Nanobody variants against a bacterial SUF Fe-S cluster assembly protein

The target is a bacterial protein of the SUF system, which assembles iron-sulfur clusters. The sequence used may be a single domain of it.

Target sequence: MNDAPDEPDSVDAGTPDGPDGPDGPDGPDGSDGPEAVPTTIEEKVVAVLQDIYDPEIPVNIYELGLIYEIDVREDDRVVVQMTLTSPHCPVAESLPAEVRTRICKIPEVSDCEIDLVWEPQWGPDRMSDVAKLKLGML

The site spans helices and neighbouring loops. On the target, it includes an acidic and polar stretch (T39, E43, V46, A47, Q50, D51), the pair Y62 and E63, and a mixed charged and hydrophobic region near the C-terminus (R126 to K134, and L138). The binder is a nanobody of 114 residues.

Starting binder: QVQLVETGGGLVQPGGSLRLSCTASGFIFSIYLMTWYRQAPGKQRELVAVIDSDGSDANYTDSVRGRFTISRDNTKNMVYLQMNSLKPEDTAVYYCNVDSRDSWGQGTQVTVSS

Computed backbone of the complex, before any changes:
Amino acid sequence: MNDAPDEPDSVDAGTPDGPDGPDGPDGPDGSDGPEAVPTTIEEKVVAVLQDIYDPEIPVNIYELGLIYEIDVREDDRVVVQMTLTSPHCPVAESLPAEVRTRICKIPEVSDCEIDLVWEPQWGPDRMSDVAKLKLGML
Amino acid sequence: QVQLVETGGGLVQPGGSLRLSCTASGFIFSIYLMTWYRQAPGKQRELVAVIDSDGSDANYTDSVRGRFTISRDNTKNMVYLQMNSLKPEDTAVYYCNVDSRDSWGQGTQVTVSS
Repeated sequence: MNDAPDEPDSVDAGTPDGPDGPDGPDGPDGSDGPEAVPTTIEEKVVAVLQDIYDPEIPVNIYELGLIYEIDVREDDRVVVQMTLTSPHCPVAESLPAEVRTRICKIPEVSDCEIDLVWEPQWGPDRMSDVAKLKLGML
Repeated sequence: QVQLVETGGGLVQPGGSLRLSCTASGFIFSIYLMTWYRQAPGKQRELVAVIDSDGSDANYTDSVRGRFTISRDNTKNMVYLQMNSLKPEDTAVYYCNVDSRDSWGQGTQVTVSS
């Protein structure tokens, strides 16, 4: 369920065409409210996954829908359930190893385990709208 | 908690322009890509545009390509949508989003009619 913001209206529409003097300041700054940074281990894991790319499809593995579950255990161990685009992918061993290595570099993560699964089978329907747009499928 | 506040909507004639703004808070804005979606009455919400985290790359659906421009200002935690050559089919509530989160603002209404 989307949260509804309770911010008041802001008049920050662009100006009409034509040479005007410089516009006044833009609308209100985005603010660093409490905990504006990713503070949970899960949020940091997602940020890492969004920087890892599939070797065949030029989209990060999170947007591709390759990540089925992120489980942060009580002792700050992370278990990531993930798949690949094909069980015959020539990098089937190297991609999960890269994921594990990068997640383990998160200072708060005590250990990381990758659970490579083939069920449910990955298909293009699992891609996010962003991935589909980048690939010209929207 | 993620908060997204959309502004800049309004009533405009076909062929007109509007600039939408989105103020984001509650997450590290500069490391995430940002999106604009829209939802017309009786239709499902649809992606319109996406911009990468540093603003270096933007993508658009065919229906808006060449007319809409997404941009961002990481120093102000803002994302923008410049909408030109507006058509009645652009009438919708527009939402920004960070695609890794299922959190939505109220949106801003854009109405294109004569």

Residues are numbered sequentially along each chain, not by an antibody scheme. All structures and binding effects described here are computed, and none has been measured. Each variant is made from the parent, meaning the best design so far, and compared with it. The first parent is the starting binder, which has no reliably modelled position on the target.

Variant 1. L33→W, in CDR1, is predicted to be deleterious. The edit replaces a branched aliphatic side chain with a large indole, offering more surface for burial but needing more room. Neither version settles into a dependable pose, so no contact can be cited to explain the result. The parent keeps L33.

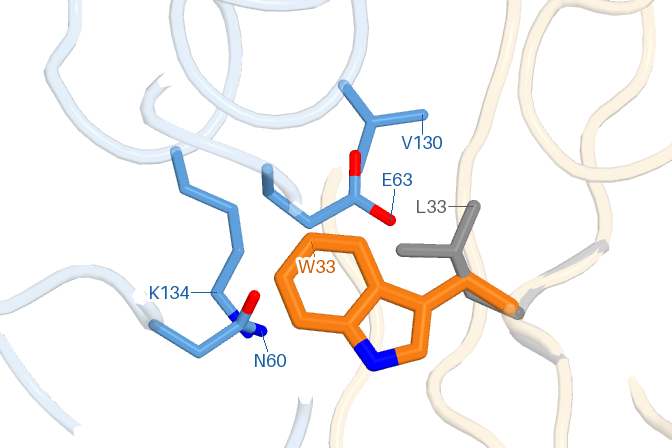
L33→W near target N60, E63, V130 and K134, with the old binder overlaid on the new pose; in close-ups, old side chains are gray, new ones orange and target residues blue. These views use one predicted model apiece and draw its polar contacts as dashes; the text follows the consensus of the predictions, so the two can differ.

Variant 2. L33→D/D52→S/R101→T underperforms in silico. With one edit in each CDR, it puts an acid in place of a hydrophobic residue and removes a charge from both CDR2 and CDR3. The placement on the target is still uncertain, and the three effects cannot be separated. None is kept.

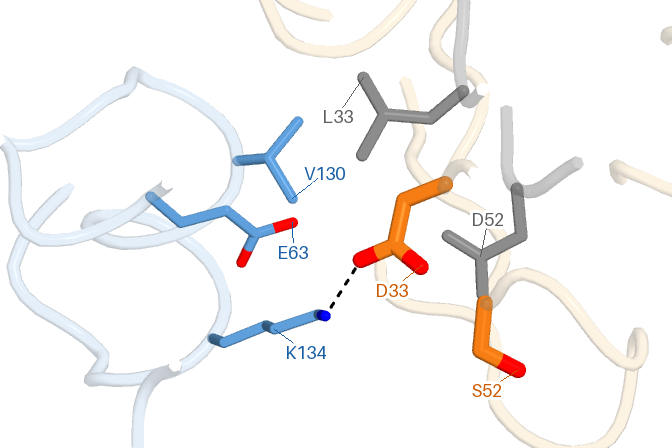
L33→D and D52→S, drawn with target E63, V130 and K134.

Variant 3. With L33→F/D52→Y, predicted affinity falls. Aromatic rings in CDR1 and CDR2 do not give the binder a defined docking position, leaving no interface to interpret. Three replacements for L33 have now appeared in weaker-ranked designs, although only tryptophan was tried alone. The parent is unchanged.

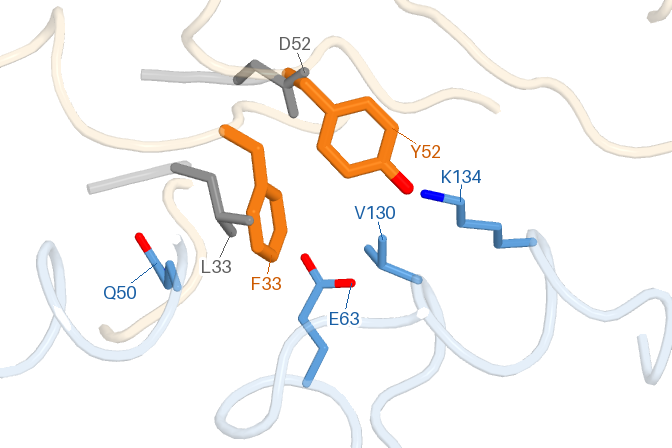
L33→F and D52→Y, shown beside target Q50, E63, V130 and K134.

Variant 4. F27→T/T35→F is expected to reduce affinity. The pair removes an aromatic ring near the start of CDR1 and adds one at its end. Such positions often help support a nanobody's own loops, but without a trustworthy pose the cause stays unknown. Both edits are dropped.

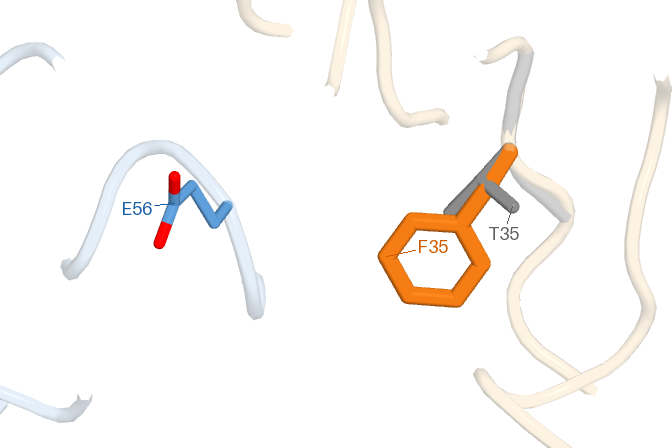
T35→F and target E56, with the old binder superposed on the new pose.

Variant 5. I28→T/D99→S outperforms the parent in silico by a large margin. A credible pose appears for the first time. In CDR1, T28 hydrogen-bonds to target E43 through both its side chain and its backbone. In CDR3, S99 hydrogen-bonds to target E63. Both edits thus place a small hydroxyl next to a carboxylate. Isoleucine has no side-chain donor to offer, and aspartate would probably repel a nearby glutamate. Either edit or both may account for the gain, and the pair becomes part of the new parent.

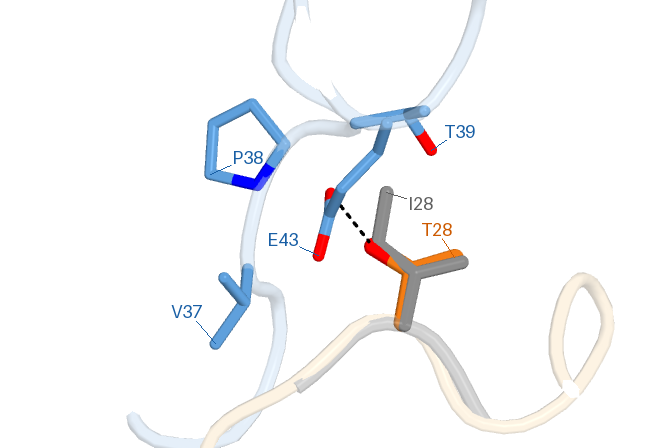
I28→T among target V37, P38, T39 and E43, with the old binder overlaid on the new pose.

Variant 6. After I31→H, in CDR1, predicted binding is reduced. I31 rests against target E43 and A47, whereas histidine only grazes target D51. The binder shifts, losing both T28 bonds to target E43 and the bond from framework Y37 to target D129. New packing of binder L47, N59 and T61 against target V130, K134 and L133, respectively, does not compensate. The aliphatic side chain seems to seat CDR1 on the helix in a way the polar ring cannot. I31 stays.

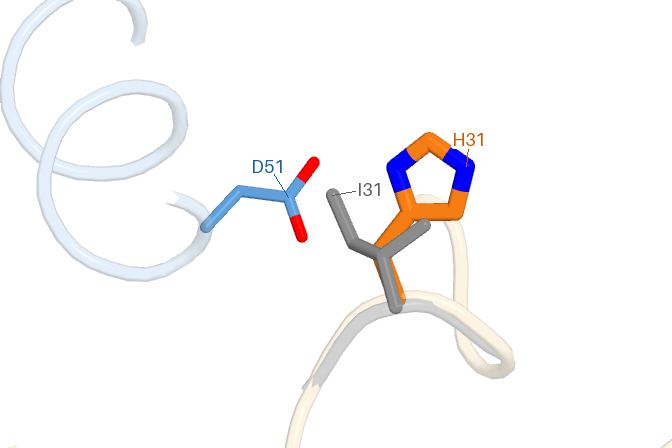
I31→H and target D51, with the old binder superposed on the new pose.

Variant 7. Y32→N/N59→V/R101→M is predicted to be neutral. N32 gives up the tyrosine's packing on target E43 and V46, and M101 reduces a salt bridge with target E43 to a faint contact. In CDR2, V59 trades a hydrogen bond to target K134 for packing against it, while still touching target L133. In the shifted pose, binder T61 also reaches target L133, and binder D57 loses its salt bridge to target K134. Added nonpolar contact may offset the losses, or the lost interactions may be worth little. The parent is retained.

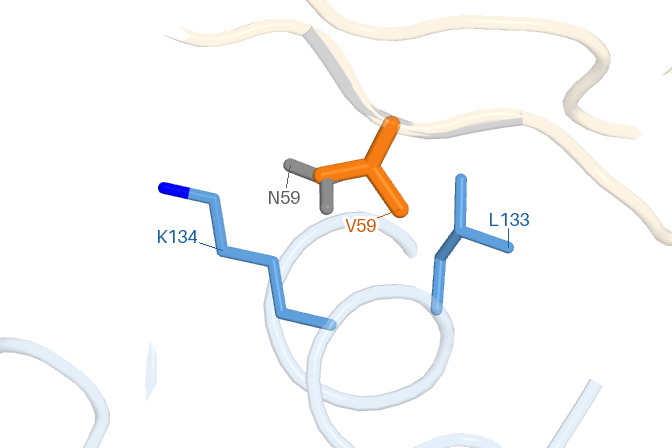
N59→V beside target L133 and K134, with the old binder overlaid on the new pose.

Variant 8. D52→N/S100→D/R101→Y leaves predicted binding essentially unchanged. N52 loses the salt bridge to target K134, Y101 loses the one to target E43, and D100 only brushes target Y62, against which the serine packed. As the pose moves, binder D57 also parts from target K134, and binder N59 packs on that lysine instead of hydrogen-bonding to it. The contacts do not explain why so many losses cost so little. Exposed salt bridges compete with water, so these may contribute only modestly. The edits are not carried forward.

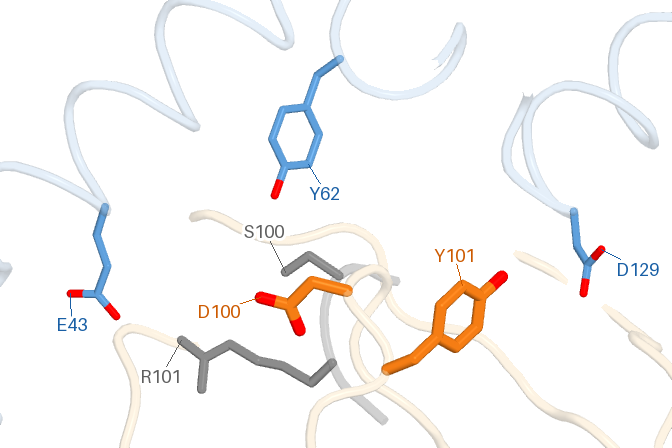
S100→D and R101→Y, drawn with target E43, Y62 and D129.

Variant 9. With S30→R/D52→E/S53→R, predicted affinity rises. S53, in CDR2, had no lasting contact, but R53 forms a salt bridge with target D51, packs along target Q50 and hydrogen-bonds to the backbone of target A47. E52 preserves the salt bridge to target K134, and R30 only skims target T39. The pose adjusts so that the backbone of binder I31 bonds to target Q50, while binder D57 and N59 lose their polar links to target K134. R53 is the likeliest contributor, since its length and charge suit this acidic helix, but it is not tested alone. All three edits enter the parent.

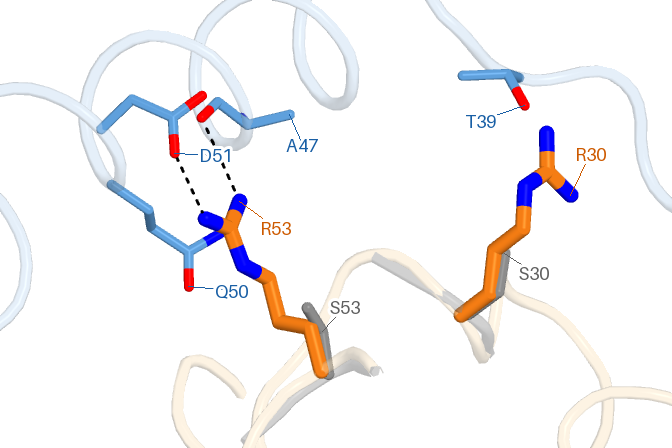
S53→R and S30→R with target T39, A47, Q50 and D51, the old binder superposed on the new pose.

Variant 10. D54→Y, in CDR2, is predicted to be strongly deleterious. The aspartate has no steady partner on the target, and the tyrosine finds one in P22, within the target's glycine- and proline-rich N-terminal stretch. The binder moves, however, losing the I31 backbone bond and the R53 packing at target Q50. A contact with a probably flexible segment appears to be a poor exchange for a close fit on the helix. D54 is kept.

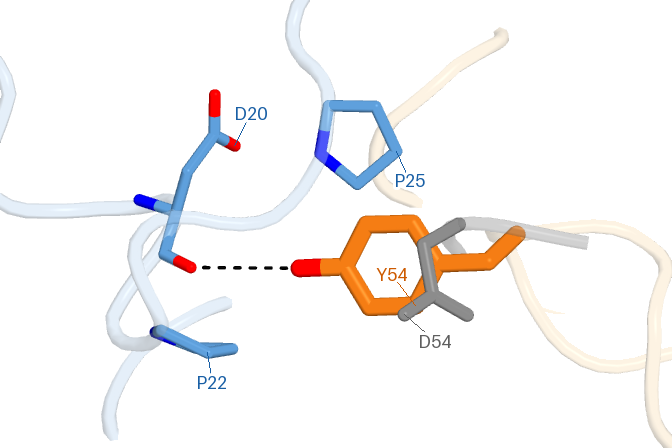
D54→Y, shown with target D20, P22 and P25.

Variant 11. T28→S/L33→Y/T35→V underperforms badly in silico. T28 hydrogen-bonds to both target T39 and E43, while serine holds only T39. Y33 retains the leucine's packing on target E63 and V130 and adds contacts with target Q50 and N60. V35, like the threonine, scarcely reaches target V130. Binder Y32 and R53 gain hydrogen bonds to target E43 and Q50, respectively, but the I31 bond to target Q50 and the S100 packing on target Y62 disappear. The larger ring may displace CDR1, or threonine's methyl group may be needed to orient its hydroxyl. All three edits are discarded.

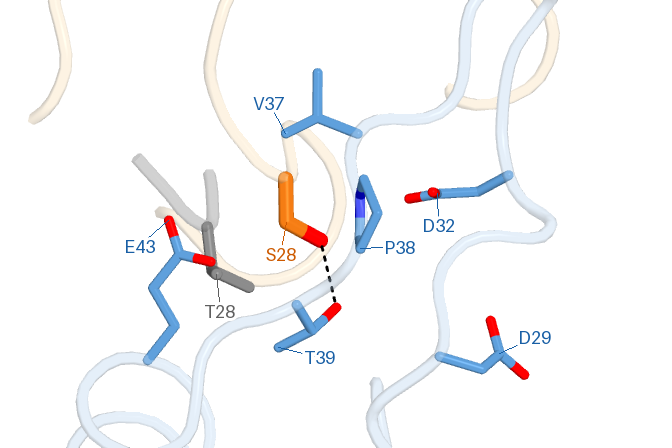
T28→S, drawn with target D29, D32, V37, P38, T39 and E43.

Variant 12. For G26→L/S100→T/R101→T, predicted binding is sharply reduced. Local changes are small: position 26 in CDR1 stays clear of the target, T100 packs on target Y62 as serine did, and T101 gives up only a marginal contact with target E43. Yet the shifted binder loses both T28 bonds to target E43 and the I31 bond to target Q50, gaining just a Y32 bond to target E43. Glycine permits backbone angles that leucine disfavors, so a reshaped CDR1 is one possible cause. The parent stands.

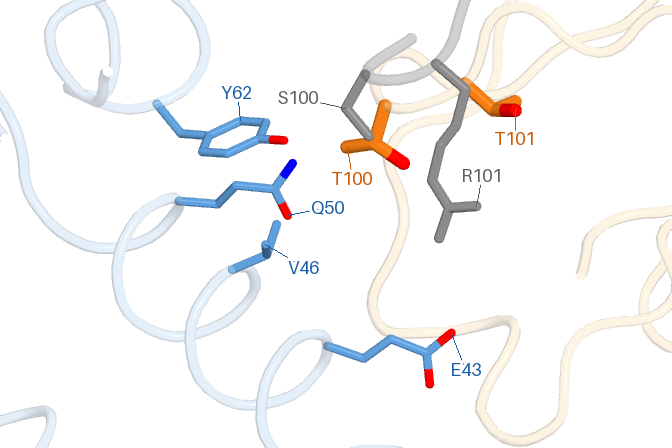
S100→T and R101→T near target E43, V46, Q50 and Y62.

Variant 13. Predicted affinity falls with T28→D/R30→K. D28 keeps the contacts with target T39 and the backbone bond to target E43, but its side chain now brings a negative charge close to that glutamate instead of donating a hydrogen bond. K30 loses the arginine's slight touch on target T39. Again binder Y32 gains a bond to target E43 while binder I31 loses its bond to target Q50. Charge repulsion is a plausible cause, though the edits are not separated. Neither is kept.

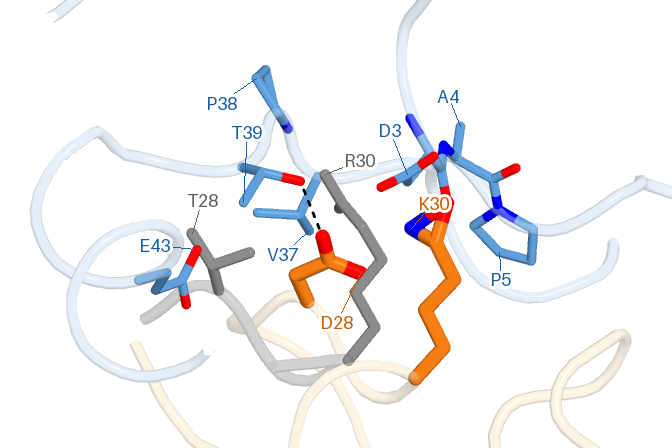
T28→D and R30→K with target D3, A4, P5, V37, P38, T39 and E43.

Variant 14. D54→S/R101→L is expected to reduce affinity. Neither new side chain holds a contact with the target, and the old ones had almost none. The pose nevertheless shifts, removing the I31 and R53 interactions with target Q50 and adding the Y32 bond to target E43. Both replacements of D54, one large and one small, coincide with the same losses, which suggests that the aspartate helps shape CDR2. A role for R101→L cannot be excluded. The parent is unchanged.

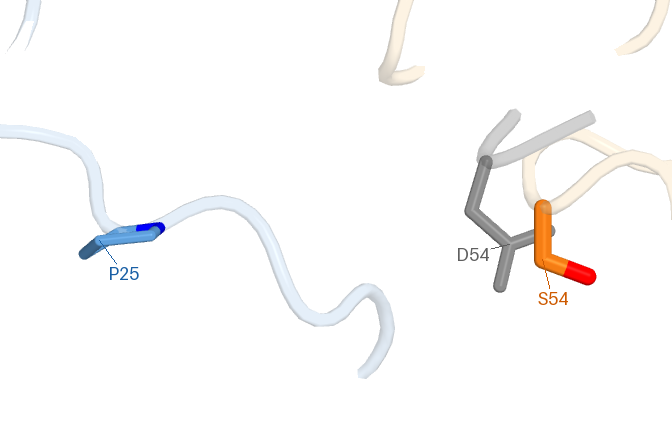
D54→S, shown with target P25.

Variant 15. R30→N, in CDR1, is predicted to be neutral. The arginine's glancing contact with target T39 goes, and although the pose moves, no other contact is gained or lost. This isolates position 30 and suggests that its positive charge supplied little of the gain in variant 9. The parent keeps R30.

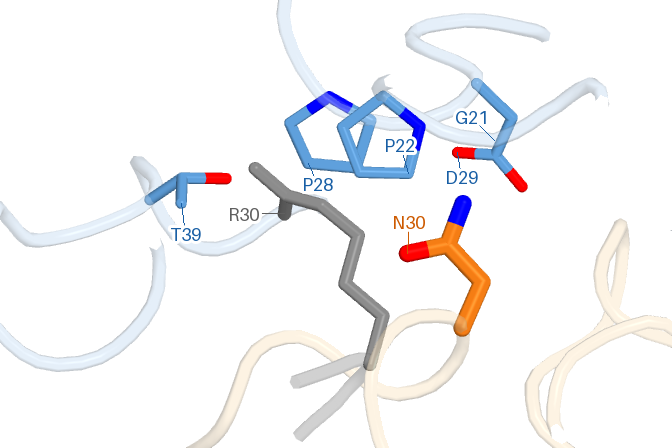
R30→N, drawn with target G21, P22, P28, D29 and T39.

Variant 16. S100→R, in CDR3, is predicted to be beneficial. Serine packs only on target Y62. Arginine lies against target Y62, E63 and S128 and hydrogen-bonds to the backbone of target Y62, E63 and R126, while the other contacts survive a shift in pose. Its long side chain and multiple donors apparently let it bridge two parts of the site by way of backbone carbonyls, a reach that serine, aspartate and threonine lack. As the only edit, it can be credited with the gain, and it is kept.

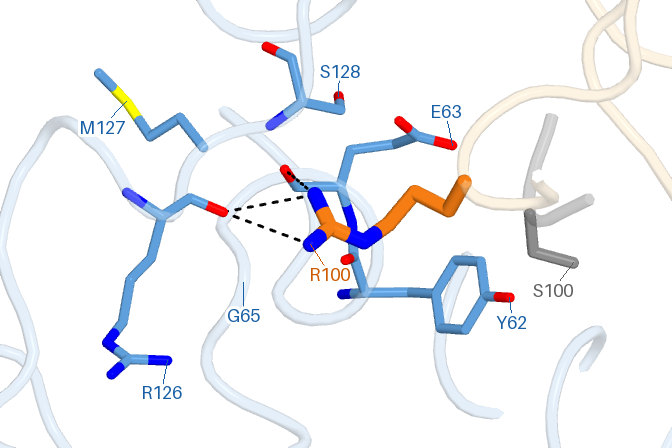
S100→R among target Y62, E63, G65, R126, M127 and S128.

Variant 16 is the best design overall, carrying I28→T/S30→R/D52→E/S53→R/D99→S/S100→R. It has a confidently modelled interface, and its predicted binding is far better than that of the starting binder.

Final binder: QVQLVETGGGLVQPGGSLRLSCTASGFTFRIYLMTWYRQAPGKQRELVAVIERDGSDANYTDSVRGRFTISRDNTKNMVYLQMNSLKPEDTAVYYCNVSRRDSWGQGTQVTVSS

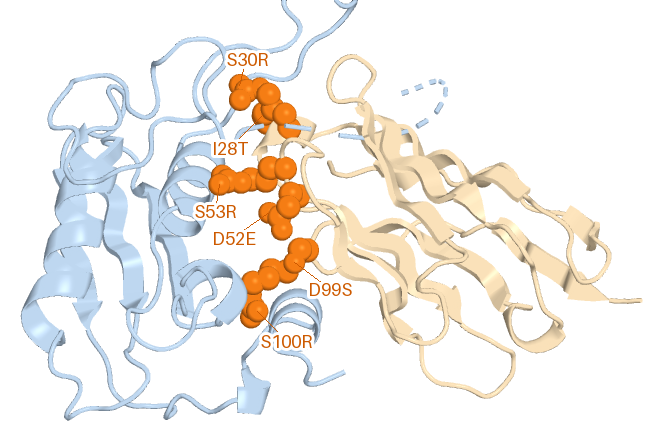
The whole final complex, with the target pale blue, the binder pale orange and side chains that differ from the start as orange spheres.

The predictions favor a binder that meets this target's acids and backbone carbonyls with hydrogen-bond donors. That means threonine at binder position 28 for target T39 and E43, and serine at 99 for target E63. Arginine suits position 53, where it spans target A47, Q50 and D51, and position 100, where it links target Y62 and E63 to R126 and S128. An acid at 52 complements target K134, although that pairing appears dispensable.

Nonpolar packing completes the modelled interface. Binder I31 and Y32 cover the helix around target E43, V46 and A47, with isoleucine preferred over histidine at 31, and binder L33 rests on target E63. Binder Y37, L47, V50 and N59 together cover target D129, V130, L133 and L138. Position 30 tolerates asparagine, and the salt bridge from 101 seems optional.

The predictions argue against aromatic bulk at 33, replacing D54 and, less certainly, an acid at 28 or the loss of G26. They also disfavor edits that loosen CDR1 from the helix: once the I31 backbone bond to target Q50 is present, every variant that loses it underperforms in silico, whatever contacts it gains.